The target was the DUF4183 domain-containing protein from Bacillus.

Target sequence: MYISSTGQVGGLLNLSTLRIDLMNKTVETQVVNLLIFDTSVSPKATVFDETFNMPASSGTFRNFTPTIFPDQYEVVIRANTPNIVPFITGTAGVIGTLDANATFKSGDFFRWELPGAIVEL

Starting binder: HHAALELIQKEPGRRYQVRVGERIYNVQVEERGGEKFVRISLREYLELRSDFSAAGFSEEEIDAIFVFMAENLDTLSAEEFAAAFEREFGRSLQ

This is the structural model for those sequences.
């Protein structure tokens, strides 16, 4: 299983929405789990948890727009392939201004493998 | 003394029962891109990792145990599997 994480992100007081874009770069349908944690509490709390199929060579997105945005958060993507490519954008304020500190390109993620297993998500 | 991970039974369809402590897990060996993997549900995966952690294995050792299972469940007898596990990880009774 492969994990991609933003790590803890904080200091974004006016953040209203995250858009999480995902691309399945494989030739197979992949099962993907998208998690968002509130890391301002200990232990961290799950505030978004969706598992879904991504067709071969397809993109999808999810919007995360909670009534109260966590002061500190983490986005985690789990899949049985390294080839789910993430991109995160965040918007702040009433007019939805892009926040560069909430923008995560694929290379900004911490990534690791949990080897030897295919995990049925 | 006995191994911390035991192969209990081989079943049709490359399915296996393994024991860790008091729990029994049903796993399958699957090949993907010429590499072997343990196919397991998310719930059982997390429980199994937790059982290895409680037995004193580090996260790195637990990763190696999954690779060991993937490589050896379908090729070794229960006796050979237990002996190979003890040789590789040096653990039996705690």
């Amino acid at each position: 299983m492969y994990i991609s994480s933003t790590g803890q992100v904080g200091g974004l007081l006016n953040l209203s929405t995250l858009r999480i874009d995902l691309m399945n770069k494989t030739v197979e349908t992949q099962v993907v789990n998208l998690l968002i944690f509130d890391t301002s509490v200990s232990p961290k709390a799950t505030v978004f948890d969706e598992t879904f199929n991504m067709p071969a060579s397809s993109g999808t997105f999810r919007n995360f727009t909670p009534t109260i945005f966590p002061d500190q958060y983490e986005v985690v993507i789990r899949a049985n392939t390294p080839n789910i490519v993430p991109f995160i954008t965040g918007t702040a304020g009433v007019i939805g201004t892009l926040d560069a500190n909430a923008t995560f390109k694929s290379g900004d993620f911490f990534r690791w493998e949990l080897p030897g297993a295919i995990v049925e998500l | 003394h006995h191994a911390a991970l035991e192969l209990i039974q081989k079943e049709p369809g490359r399915r296996y029962q393994v024991r860790v402590g008091e729990r029994i897990y049903n796993v399958q060996v699957e090949e993907r891109g010429g590499e072997k993997f343990v196919r397991i549900s998310l719930r059982e995966y997390l429980e199994l990792r937790s059982d290895f952690s409680a037995a004193g294995f580090s996260e790195e050792e637990i990763d190696a145990i999954f690779v060991f299972m993937a490589e050896n469940l379908d090729t070794l007898s229960a006796e050979e599997f237990a002996a190979a596990f003890e040789r590789e990880f040096g653990r039996s009774l705690q």

Every structure and binding outcome here was computed, and none was measured by experiment.

Step 1 was R39Y, in strand 4 of the binder, where the arginine lay against target E120 and formed a salt bridge with it. Predicted affinity decreased relative to the starting design, which remained the reference, the best design so far. The variant could not be placed reliably on the target. Tyrosine has no positive charge to offer E120, which probably mattered.

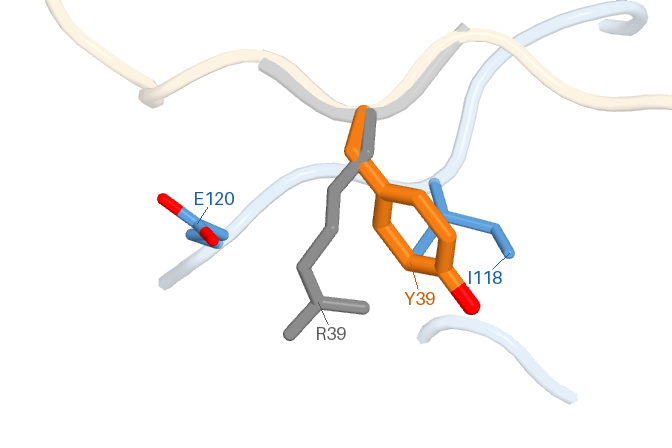
R39Y near target I118 and E120, overlaid on the reference pose, with the old side chain gray, the new one orange and target residues blue. Here and below, any dashes link polar atoms that lie close in one sampled model; the description keeps to bonds found in a majority of the models.

Step 2 combined E30R+F37Y+V38I+S41M. Binder E30, in strand 3, rested on target I118. In strand 4, F37 covered target G116, A117 and I118, V38 made backbone hydrogen bonds to G116 and I118, and S41 grazed target V119 and E120. The combination scored below the reference. Its binding mode was uncertain, and no single mutation could be blamed.

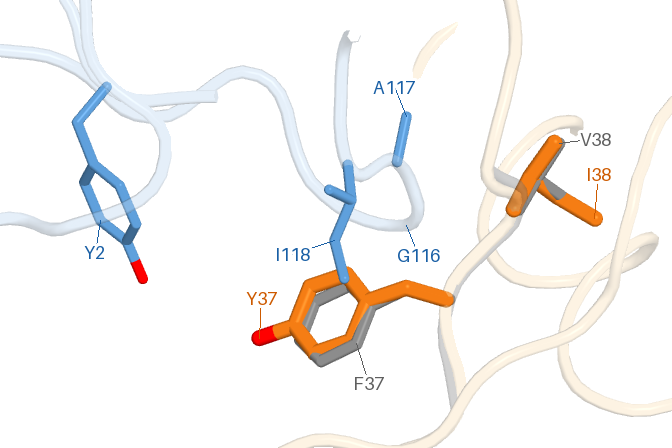
F37Y+V38I overlaid on the reference pose, with target Y2, G116, A117 and I118.

Step 3, L42V, shortened a helix 1 residue that packed against target V119 and L121 and made a backbone hydrogen bond to E120. The predicted effect was negative, and no dependable pose emerged. Valine has less reach than leucine and suits helices less well, and either could have contributed.

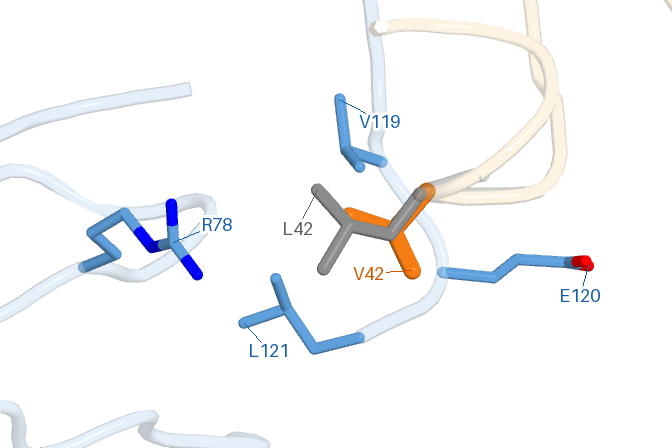
L42V overlaid on the reference pose, with target R78, V119, E120 and L121.

Step 4, F37I+F66Q, replaced two aromatic rings. Binder F37 lay over target G116 through I118, while F66, in helix 2, met G116 and A117. Predicted affinity was lower, and the new contacts could not be established. The pair may have removed too much nonpolar cover from these small target residues.

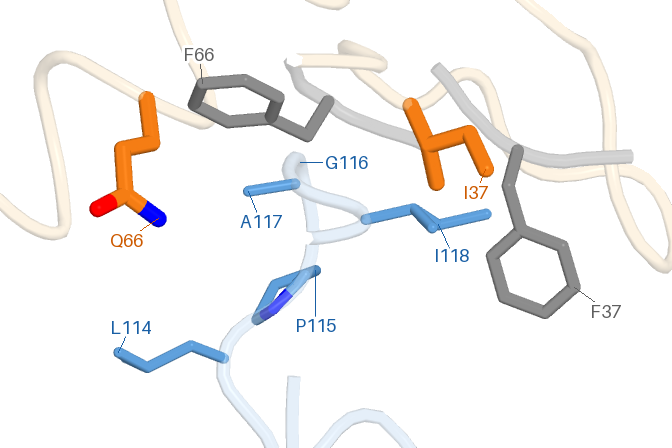
F37I+F66Q beside target L114 through I118.

Step 5 was Y45G, in helix 1, where the tyrosine touched target M1, L114, A117 and V119. The mutation was predicted to impair binding and left the pose in doubt. Glycine presumably uncovered this hydrophobic patch, and may also have loosened the helix.

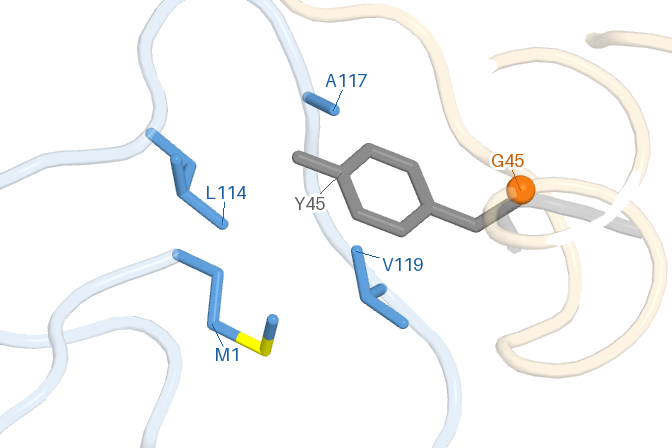
Y45G overlaid on the reference pose, with target M1, L114, A117 and V119.

Step 6, V38Y, enlarged a strand 4 residue whose backbone paired with target G116 and I118. Predicted affinity decreased, with no reliable placement of the binder. Tyrosine can make the same backbone bonds, so its bulk may have disturbed the packing around them.

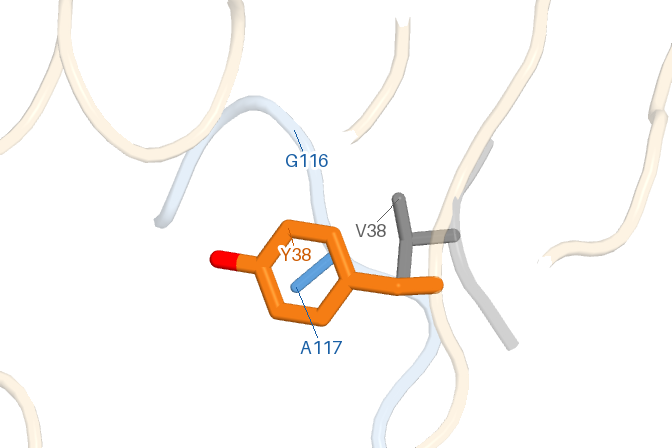
V38Y near target G116 and A117.

Step 7, L42Y, put an aromatic ring where the binder's leucine met target V119 and L121. It scored below the reference, and its geometry was unresolved. Since both smaller and larger replacements had lost ground, this site seemed to favor the size and shape of leucine.

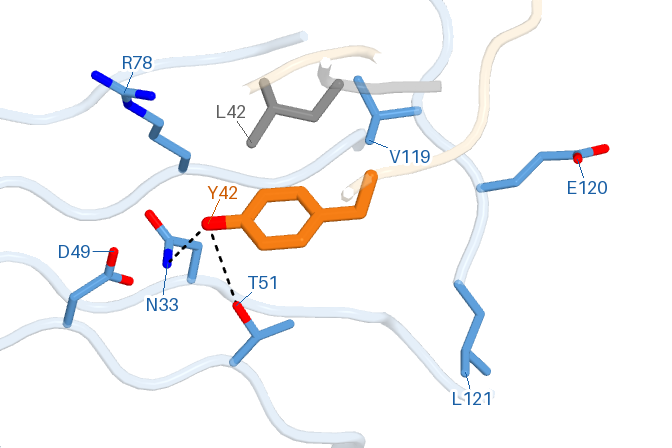
L42Y with target N33, D49, T51, R78, V119, E120 and L121.

Step 8 was E30Y+A70S. Binder E30 leaned on target I118, and A70, in helix 2, just brushed target G116. Predicted affinity was lower. The modelled complex was too uncertain for its contacts to explain why.

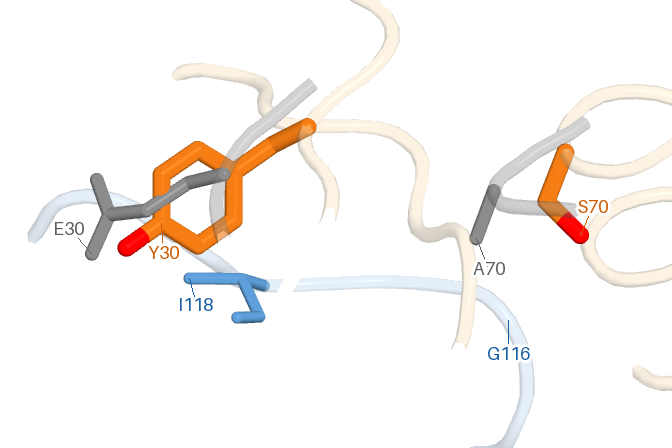
E30Y+A70S near target G116 and I118.

Step 9, L46E, placed an acid in helix 1, where the leucine had no persistent contact with the target. Predicted affinity increased greatly, and the variant became the reference. The new E46 formed a salt bridge with target R78. The gain belonged to this mutation alone, most likely because it added a charge pair next to the hydrophobic contacts of binder L42 and Y45.

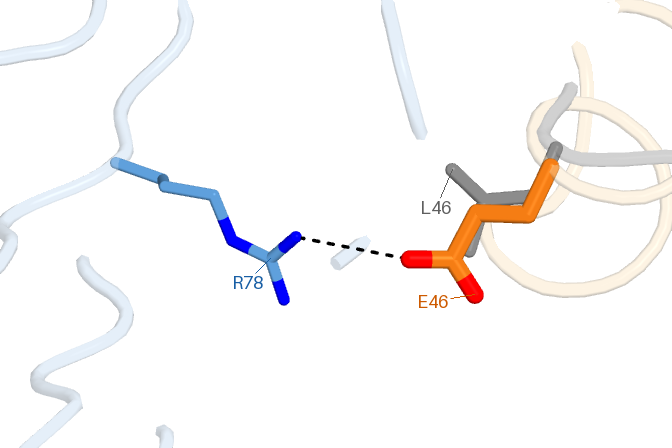
L46E and target R78.

Step 10, E30D+A70G, trimmed the binder side chains that rested on target I118 and skimmed G116, respectively. The pair scored far below the new reference. Binder D30 scarcely reached I118, and G70 kept no regular target contact. Lost packing was a plausible cause, as was a glycine in helix 2, but the two were not separated.

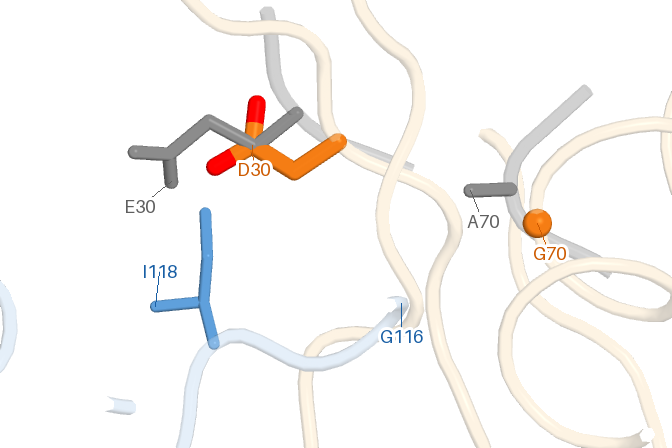
E30D+A70G near target G116 and I118.

Step 11 made two strand 4 mutations, E35R+F37L. Binder E35 had no lasting target contact, whereas F37 spanned target G116, A117 and I118. The predicted effect was positive, and both joined L46E in the reference. R35 formed a salt bridge with target E113, while L37 kept G116 and I118 but gave up A117. Turning a like charge into an opposite one near E113 was an attractive explanation, though neither mutation was tried alone.

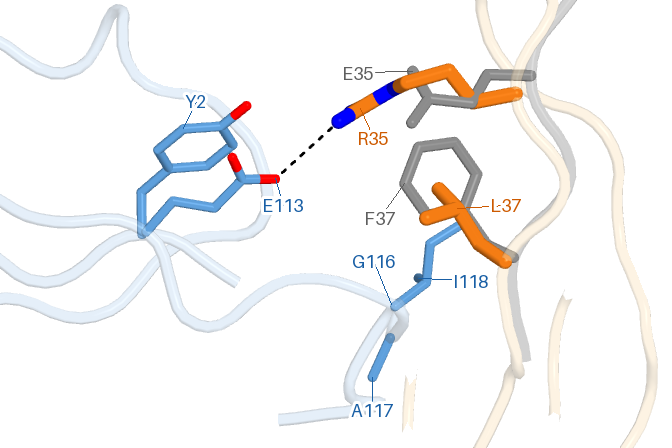
E35R+F37L with target Y2, E113, G116, A117 and I118.

Step 12 was Q28R+Y45W+S53A+D63N. Binder Y45 sat on target M1, L114, A117 and V119, and D63, in helix 2, on target P115. Neither Q28 in strand 3 nor S53 in helix 1 consistently met the target. Predicted affinity was higher, and all four mutations were carried forward. W45 retained M1, L114 and V119 but not A117, N63 stayed on P115, and R28 and A53 still had no steady partners. The unchanged binder R49 now also packed against target L114. The larger ring may have reshaped packing around L114, but its share of the gain was unknown.

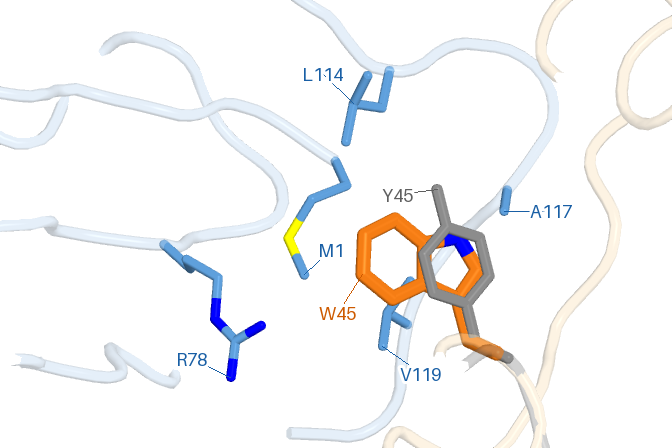
Y45W with target M1, R78, L114, A117 and V119.

Step 13, Y25F, removed a hydroxyl from a strand 3 residue with no sustained target contact. Predicted affinity was essentially unchanged, and the reference was kept. F25 did not engage the target either. Binder E30 lost its contact with target I118, which suggested that this contact was not essential by itself.

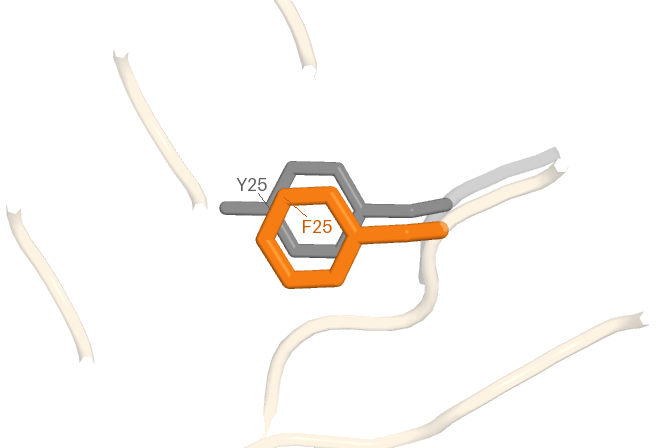
Y25F, with no target residue near enough to be drawn.

Step 14 was S41I, in strand 4, where the serine made only glancing contact with target V119 and E120. Predicted affinity decreased sharply, and the binder no longer had a well-defined position. A bulky side chain may have crowded the backbone pairing of neighboring binder I40 and L42. That would also fit S41M in step 2, although it came with other mutations.

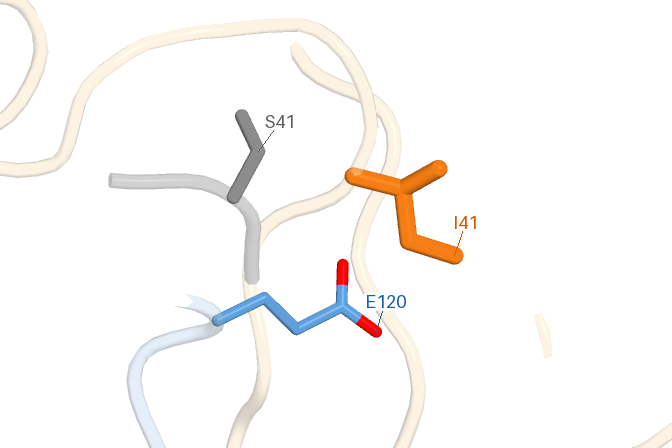
S41I overlaid on the reference pose, beside target E120.

Step 15, R14N, altered a binder loop residue that lacked any stable contact with the target. It scored about level with the reference and was not retained. N14 also stayed out of the interface, which probably explained the neutral result.

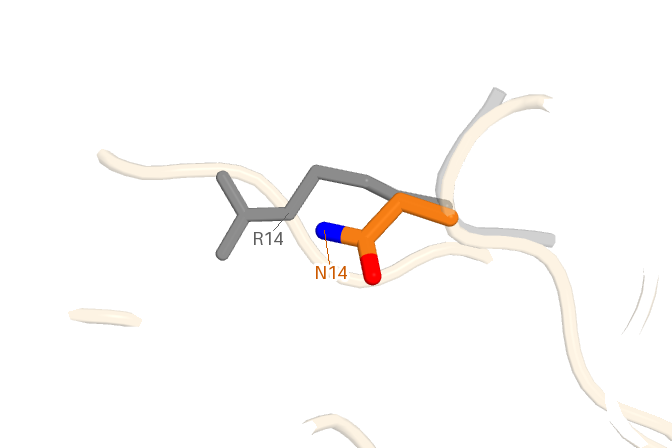
R14N, with no target residue close enough to show.

Step 16 combined I40K+E46Q+F66S+V67Y. Binder I40, in strand 4, made backbone hydrogen bonds to target I118 and E120, and E46 paired with target R78. In helix 2, F66 covered target G116 and A117, and V67 touched P115. The set was predicted to impair binding severely and gave no trustworthy pose. It removed the charge gained in step 9 and an aromatic contact, while putting a lysine in the paired strand and more bulk beside P115. Any of these could have hurt.

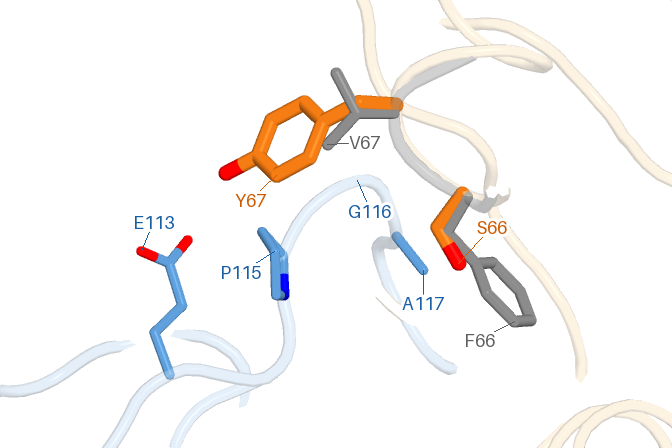
F66S+V67Y overlaid on the reference pose, with target E113, P115, G116 and A117.

Step 17 was E30K+R39I+I40V+V67L. Binder E30 lay against target I118, R39 formed a salt bridge with target E120, I40 paired with the backbone of both, and V67 met target P115. Predicted affinity was lower, so the reference stood. V40 preserved the backbone bonds and L67 still touched P115, but K30 had no regular target contact, and I39 packed against I118 and E120 without a salt bridge. Losing that charge pair would agree with step 1, although it was not isolated here.

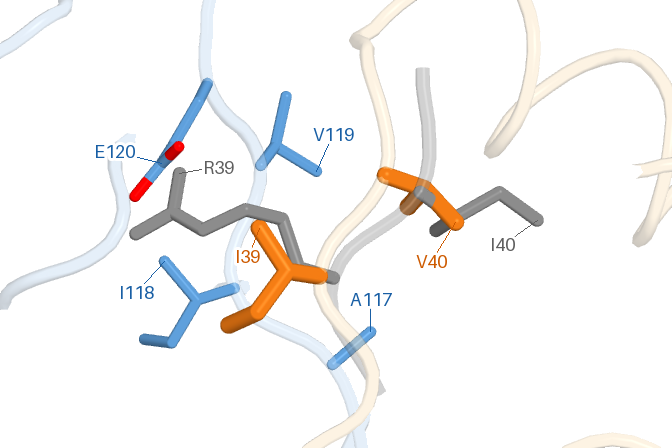
R39I+I40V with target A117, I118, V119 and E120.

The best design overall came from step 12 and carried Q28R+E35R+F37L+Y45W+L46E+S53A+D63N. Its predicted affinity was far higher than that of the starting design, and its interface was modelled with confidence.

Final binder: HHAALELIQKEPGRRYQVRVGERIYNVRVEERGGRKLVRISLREWEELRSDFAAAGFSEEEINAIFVFMAENLDTLSAEEFAAAFEREFGRSLQ

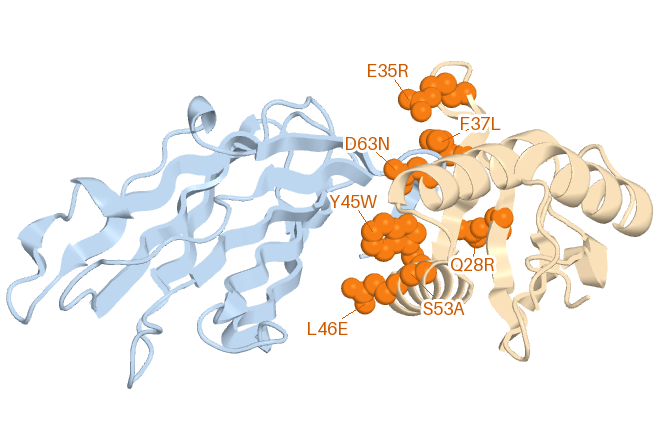
The whole final complex, with the target pale blue, the binder pale orange and side chains that differ from the start as orange spheres.

The predictions favored a binder that paired with the target's C-terminal segment, through backbone hydrogen bonds from binder V38, I40 and L42 to target G116, I118 and E120. Nonpolar side chains surrounded that pairing: leucine at binder position 42 against target V119 and L121, a large aromatic at 45 against M1, L114 and V119, and leucine or phenylalanine at 37 over G116 and I118. Binder F66 and V67 covered target P115 through A117. The favored charges complemented the target's, with glutamate at binder 46 for R78, and arginines at 39 for E120 and at 35 for E113. The evidence was clearest for E46, while R35 was only tried with a second mutation.

The predictions argued against tyrosine at binder 38, bulk at 41, a smaller or larger substitute for L42, glycine at 45 and loss of the charge at 39. Replacing binder E30, I40, F66, V67 or A70 also accompanied lower predicted affinity, but always in combinations, so those cautions were less certain.